# Shaping a nanobody against a Weissella GNAT acetyltransferase

The site on this GNAT-family acetyltransferase from Weissella mixes hydrophobic side chains with charges of both signs and the polar backbone of its strands. A binder has to cover the greasy patches while finding partners for the polar groups it takes out of water.

Target sequence: MNLIKLKFELAKITDVNKIIKMYKSGFKELFERYHDIDTNPYMESKEVISRKIRQQNSYFFFLIYNQHEVGLIRVMTDSEDKARAKISPILILPQYQNNGFAQSALFHIENKFSNVKEWNIDTIKQETKLLHLYTKSGYTLTSQPELHIKNGMDLVFLTKYV

Starting nanobody (VHH): QVKLQESGGGLVQPGESLTLSCAVSVRSLFIILLGWYRQAPGKQREMVASIDTNGITNYLDSVKGRFTVSRDNTKNTVKLQMNSLKPEDTAIYYCNAEEELTYIIYGYWGQGTQVTVSS

Folding the sequences together gives this model.
Amino acid sequence: MNLIKLKFELAKITDVNKIIKMYKSGFKELFERYHDIDTNPYMESKEVISRKIRQQNSYFFFLIYNQHEVGLIRVMTDSEDKARAKISPILILPQYQNNGFAQSALFHIENKFSNVKEWNIDTIKQETKLLHLYTKSGYTLTSQPELHIKNGMDLVFLTKYV
Amino acid sequence: QVKLQESGGGLVQPGESLTLSCAVSVRSLFIILLGWYRQAPGKQREMVASIDTNGITNYLDSVKGRFTVSRDNTKNTVKLQMNSLKPEDTAIYYCNAEEELTYIIYGYWGQGTQVTVSS
Repeated sequence: MNLIKLKFELAKITDVNKIIKMYKSGFKELFERYHDIDTNPYMESKEVISRKIRQQNSYFFFLIYNQHEVGLIRVMTDSEDKARAKISPILILPQYQNNGFAQSALFHIENKFSNVKEWNIDTIKQETKLLHLYTKSGYTLTSQPELHIKNGMDLVFLTKYV
Repeated sequence: QVKLQESGGGLVQPGESLTLSCAVSVRSLFIILLGWYRQAPGKQREMVASIDTNGITNYLDSVKGRFTVSRDNTKNTVKLQMNSLKPEDTAIYYCNAEEELTYIIYGYWGQGTQVTVSS
């Protein structure tokens, strides 16, 4: 498997507007499919994104390929167990999708957080392409019950042990 | 499964103090807000106090200066110190935790603990 070399650039509070633009671009299709303003990242406010950047144990990284920002990944570490982390979210900008960037980001983020042994993700059960990406990357469904959000939208939880 | 377990409720006289505690049993959650709500008979449930991951607190106006919310960042435990209790503070007190999931902020509730301040 050919993994693309990516650089991770830690976002700063001055990057809030850039992150908002990436969220709007990266989550537009999901927003149109599910129409949940209060529950969809597409409509997250500047205040919410600023809070997430300032939040302890929360790290936004821009994904850099050949000097282009192709997407972003957010890692949240567990304050009680430094070996545990969650990815929430990972997104690749539409013009860069289907080029292996998401799979490469999932792989390389493990090296950047080498002390983390348990990686966690939540995703929409009905988004089968995303689910296949995670399972192909070594994630498996957990025993945690899925959360019913609305008709056709259920959240599932996946974990990878490294 | 997430479980919130409240403790510390009871019957007290006006002017006395109580400490409520809530343990959040989580292995896979990233809780971003912990807090307390209360509901008196015939009244709507109202937010009493909350505390976020940065330690920023919010209080219902009628309890400011009397109630203090705190959290143990290492155990996902939230406490409510209630001083100078008044009969109007009589209610069922509910612990609340909000978890940030990728697509929603999901809320969990305890079963509640009764606080009664005799009149």

All structures and binding effects here are computed and await experimental confirmation. Numbering is sequential along each chain, without an antibody scheme. Each round mutates the incumbent, the best design so far.

## Round 1: p.Thr102Pro + p.Ile104Leu

In the binder's CDR3, Thr102 hydrogen-bonds to target Ser88 and Asp122 and rests against Pro89, while binder Ile104 contacts target Ile149. Consider this pair, which is predicted to worsen binding greatly. No reliable pose emerges, and the starting design stays. Proline lacks a backbone NH and may disrupt the main-chain bond to Asp122, though this round cannot separate the mutations.

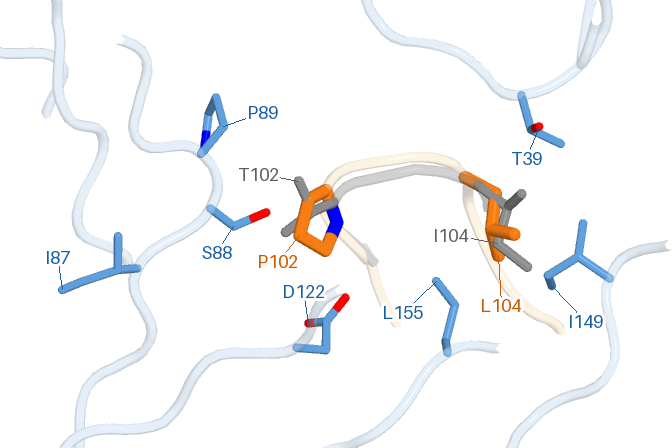
p.Thr102Pro + p.Ile104Leu, with old side chains gray, new ones orange, and target residues including Ser88, Asp122 and Ile149 blue. Dashes in these pictures mark polar contacts in a single prediction; the text counts only contacts that most of the models share.

## Round 2: p.Asn54Asp + p.Thr102Gln

CDR2 Asn54 grazes target Arg54, Gln55 and Gln56, and binder Thr102 bonds to target Ser88 and Asp122. Computed against the incumbent, the outcome is positive for binding, and both mutations carry forward.

Asp54 remains peripheral. Gln102 lies against target Pro89 and Ile121 and hydrogen-bonds to Tyr134 and the backbone of Ile90 and Asp122. Its longer side chain plausibly reaches partners that threonine cannot, but the gain so far belongs to the pair.

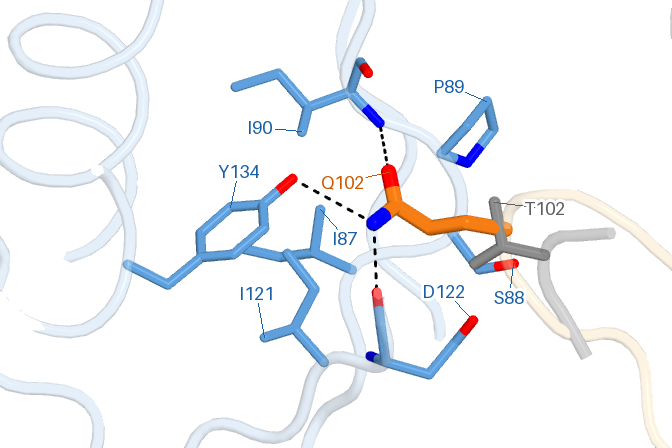
p.Thr102Gln with target Pro89, Ile90, Ile121, Asp122 and Tyr134.

## Round 3: p.Thr53Ser

CDR2 Thr53 only brushes target Gln55. The variant's predicted engagement remains steady, so threonine stays. Serine makes a hydrogen bond to Gln55, which may be worth little more than the bonds to water it replaces.

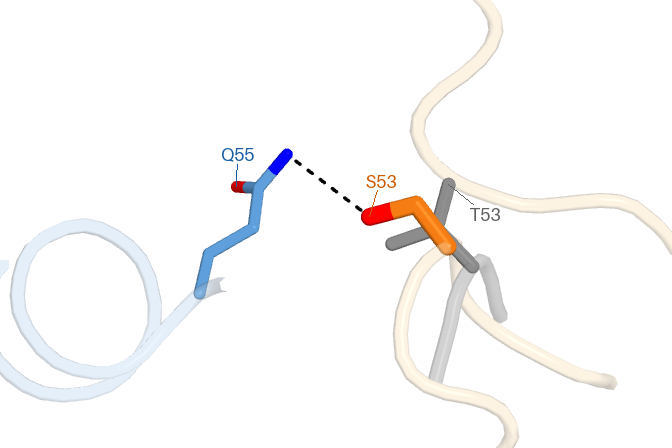
p.Thr53Ser beside target Gln55.

## Round 4: p.Tyr103Glu

CDR3 Tyr103 sits among target Phe27, Leu30, Thr123 and Ile124. The variant shows greatly reduced binding in the model and is dropped. Glu103 forms a salt bridge with target Lys52, the pose shifts, and binder Gln102 loses target Pro89 and Ile90. A new ion pair apparently cannot replace a ring in a largely hydrophobic pocket.

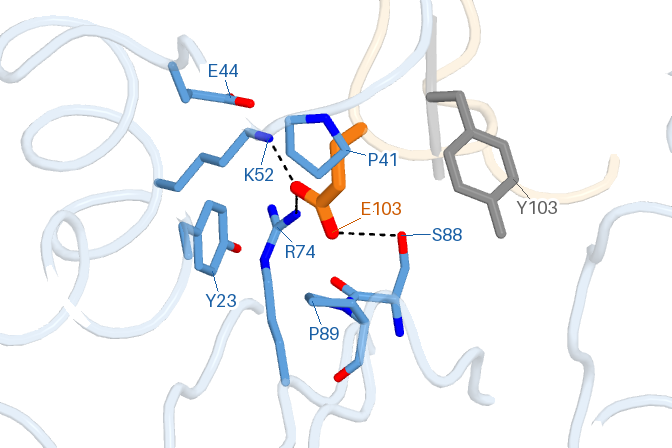
p.Tyr103Glu, with the old binder laid onto the new pose, near target Glu44, Lys52 and Arg74.

## Round 5: p.Leu101Tyr

CDR3 Leu101 contacts target Asp122, Leu155 and Phe157, and its backbone bonds to Ser88. Consider tyrosine here, which is predicted to improve binding and joins the incumbent. Tyr101 keeps those contacts and adds target Leu147, so the larger ring probably covers more of the hydrophobic strand surface.

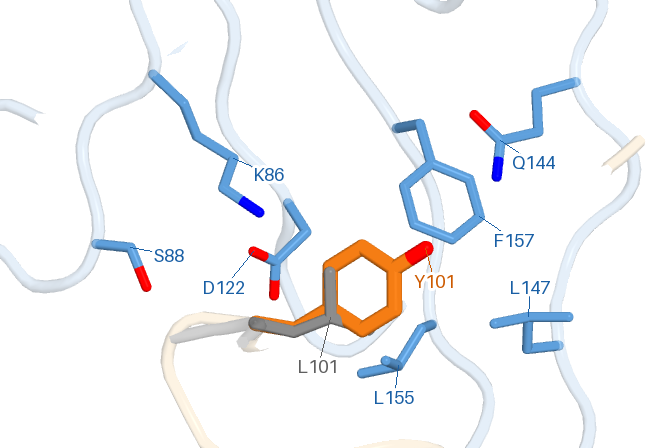
p.Leu101Tyr with target Asp122, Leu147, Leu155 and Phe157.

## Round 6: p.Ile104Leu

Binder Ile104 now touches target Thr39, Ile149 and Leu155. Against the incumbent, the computed outcome is flat, and isoleucine stays. Leucine loses Thr39 but keeps Ile149 and Leu155, suggesting that this patch accepts either branching pattern. This tolerance also points toward proline as the trouble in round 1.

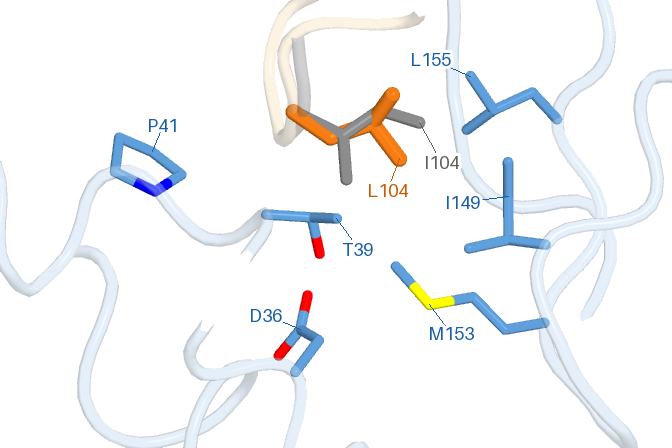
p.Ile104Leu with target Thr39, Ile149 and Leu155.

## Round 7: p.Ser28Thr

CDR1 Ser28 has no consistent contact with the target. The variant's modelled engagement holds about level, and it is not kept. The Thr28 backbone bonds to target Arg84, while binder Tyr103 loses its hydrogen bond to target Thr123. The changes may offset each other.

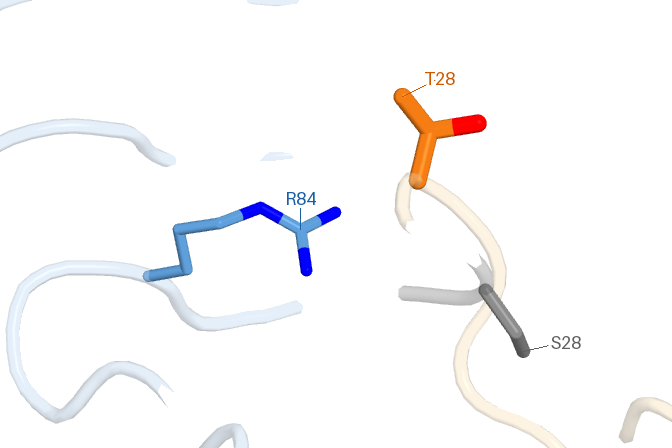
p.Ser28Thr near target Arg84, with the old binder laid onto the new pose.

## Round 8: p.Tyr106Asn

CDR3 Tyr106 lies across target Leu147 and Ile149. The variant shows reduced predicted binding, so tyrosine stays. Asn106 reaches only Leu147, and the salt bridge from binder Glu99 to target Lys86 disappears. A small polar amide is probably a poor cover for these aliphatic side chains.

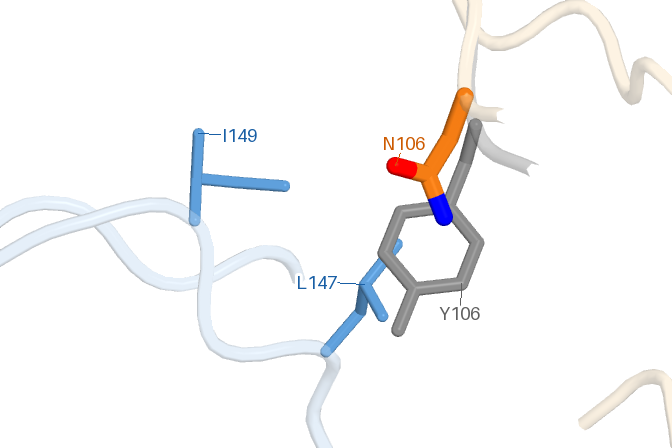
p.Tyr106Asn with target Leu147 and Ile149.

## Round 9: p.Gln102Thr

Binder Gln102 bonds to target Tyr134 and the backbone of Ile90 and Asp122. Consider the return to threonine, which is expected to worsen binding and is set aside. Thr102 bonds to target Ser88 and Asp122 but misses Ile90, Ile121 and Tyr134. Because binder Asp54 is still present, this comparison isolates a benefit from glutamine, probably its reach.

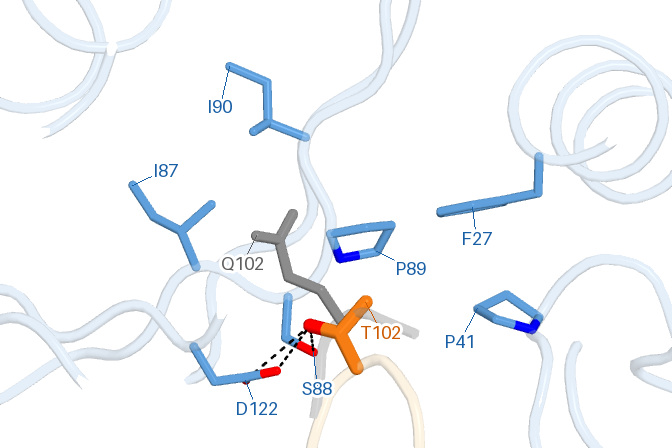
p.Gln102Thr with target Ser88, Pro89, Ile90 and Asp122.

## Round 10: p.Ile104Pro

Binder Ile104 rests on target Thr39, Ile149 and Leu155. Computed against the incumbent, proline is strongly negative for binding and is discarded. It touches the same residues, but neighbouring Tyr103 loses both its packing and its hydrogen bond with target Thr123. Proline's constrained backbone may distort the loop even where local contacts survive.

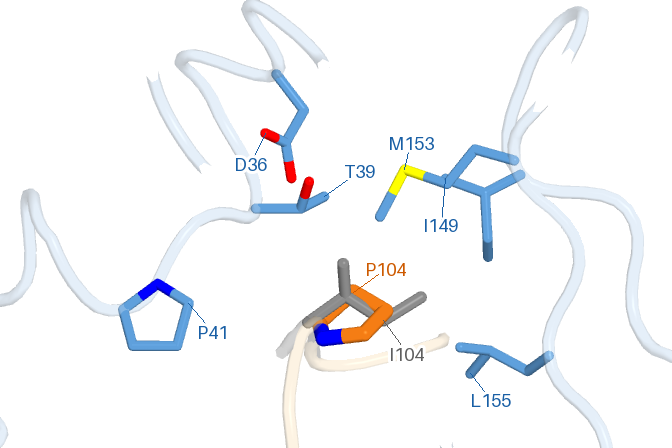
p.Ile104Pro with target Thr39, Ile149 and Leu155.

## Round 11: p.Tyr103His

Binder Tyr103 contacts target Phe27, Leu30 and Ile124 and hydrogen-bonds to Thr123. The variant's predicted engagement fades, and tyrosine stays. Histidine keeps the hydrophobic neighbours but loses Thr123, suggesting that a smaller, more polar ring fills the pocket less well.

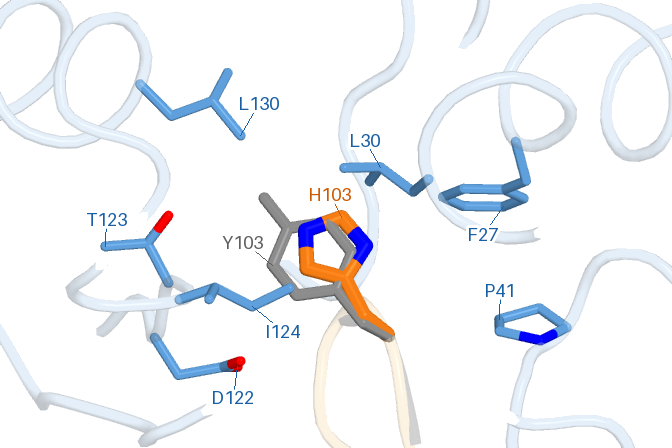
p.Tyr103His with target Phe27, Leu30, Thr123 and Ile124.

## Round 12: p.Ile31Gly + p.Ile104Leu

CDR1 Ile31 makes no lasting target contact, while binder Ile104 touches target Thr39, Ile149 and Leu155. The variant shows improved binding in the model and becomes the incumbent.

Gly31 skims target Met76, and Leu104 retains Ile149 and Leu155. Binder Arg27 gains a salt bridge to target Glu118, and binder Ser28 a hydrogen bond to target Asp78. Since leucine alone is neutral in round 6, glycine may be letting CDR1 settle closer, although a joint effect remains possible.

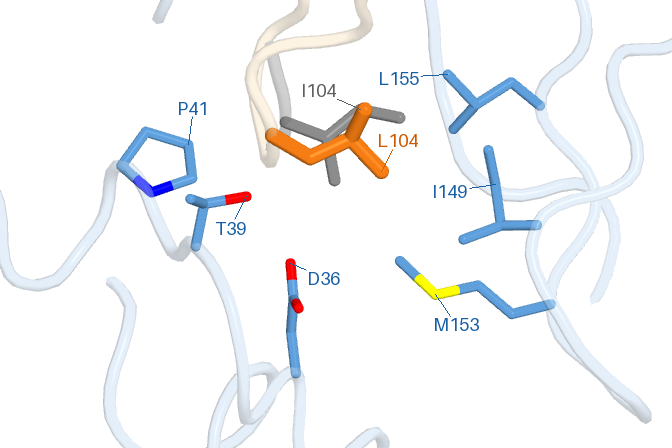
p.Ile104Leu among target Thr39, Ile149, Met153 and Leu155.

## Round 13: p.Tyr101Arg

Binder Tyr101 covers target Asp122, Leu147, Leu155 and Phe157. Consider arginine, which is predicted to worsen binding sharply and is not kept. Arg101 loses Leu147 and touches Asp122 without forming a salt bridge, and binder Ser28 releases target Asp78. Placing a charge on this mostly hydrophobic surface probably carries a desolvation cost.

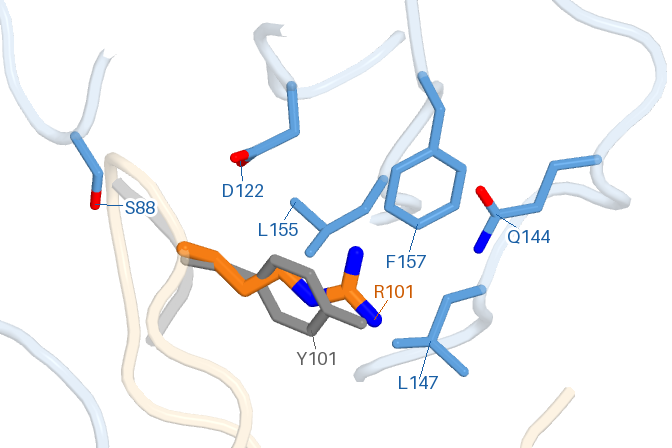
p.Tyr101Arg with target Asp122, Leu147, Leu155 and Phe157.

## Round 14: p.Asp52Glu + p.Gln102Val

CDR2 Asp52 lightly contacts target Arg51, and binder Gln102 bonds to target Ile90, Asp122 and Tyr134. The computed outcome is strongly negative for binding, and the incumbent stands.

Glu52 gains a salt bridge with Arg51. Val102 preserves the packing and its main-chain bond to Asp122 but cannot make side-chain hydrogen bonds. That loss is the likelier cause, in line with round 9, though neither mutation is tested alone.

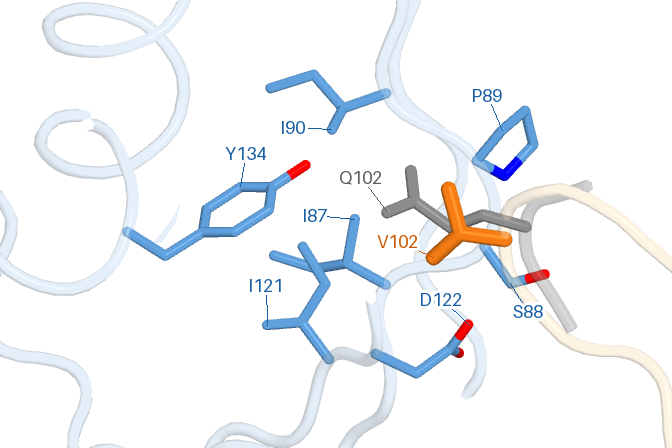
p.Gln102Val with target Pro89, Ile90, Asp122 and Tyr134.

## Round 15: p.Ser28Thr

Binder Ser28 now hydrogen-bonds to target Asp78. The variant's predicted engagement intensifies, and the mutation is kept. Thr28 retains that bond, adds one to target Arg84, and nestles against Asp78 and Glu80, while binder Phe30 also gains Arg84. The same mutation is neutral in round 7, so the round 12 pair has probably positioned CDR1 where the extra methyl group is useful.

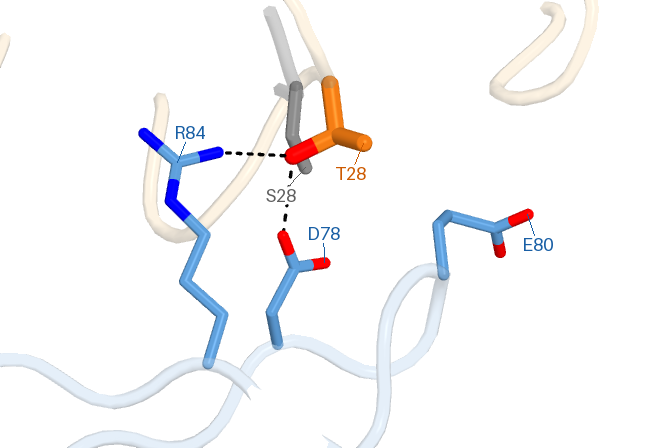
p.Ser28Thr with target Asp78, Glu80 and Arg84.

## The resulting design

The best design is the round 15 variant, p.Ser28Thr + p.Ile31Gly + p.Asn54Asp + p.Leu101Tyr + p.Thr102Gln + p.Ile104Leu. It is predicted to bind far better than the start, with a confidently modelled interface.

Final sequence: QVKLQESGGGLVQPGESLTLSCAVSVRTLFGILLGWYRQAPGKQREMVASIDTDGITNYLDSVKGRFTVSRDNTKNTVKLQMNSLKPEDTAIYYCNAEEEYQYLIYGYWGQGTQVTVSS

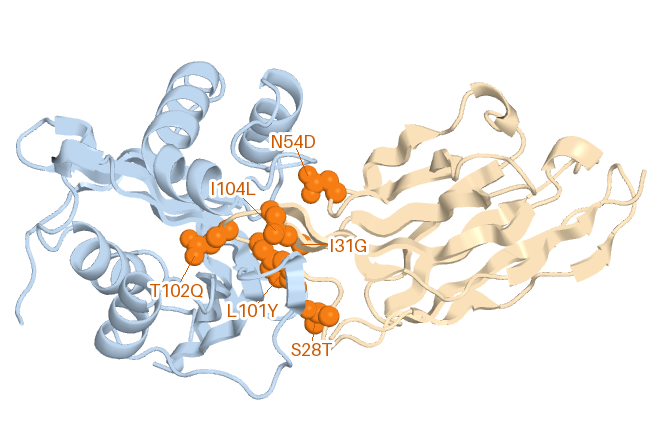
The whole final complex, with the target pale blue, the binder pale orange, and side chains that differ from the start as orange spheres.

## What this target wants

The predictions favor an interface centred on CDR3. Tyrosine suits binder positions 101 and 106, which together cover target Leu147, Ile149, Leu155 and Phe157. It also suits 103, filling the pocket at target Phe27 and Leu30 while bonding to Thr123. Position 102 prefers glutamine, long and polar enough to reach target Tyr134 and the Ile90 backbone, and 104 accepts leucine or isoleucine. Binder Glu99 and Glu100, never varied, supply salt bridges to target Lys86, Lys52 and Arg74.

In CDR1, the unvaried Phe30 packs against the target's strands, and threonine at 28 is favored once Gly31 and Leu104 are present. No CDR2 mutation shows a benefit of its own.

The predictions argue against proline at 104 and probably 102, charge at 101 or 103, smaller side chains at 103 or 106, and a shorter one at 102. They give little reward to a new salt bridge that comes at the expense of this CDR3 packing and hydrogen bonding.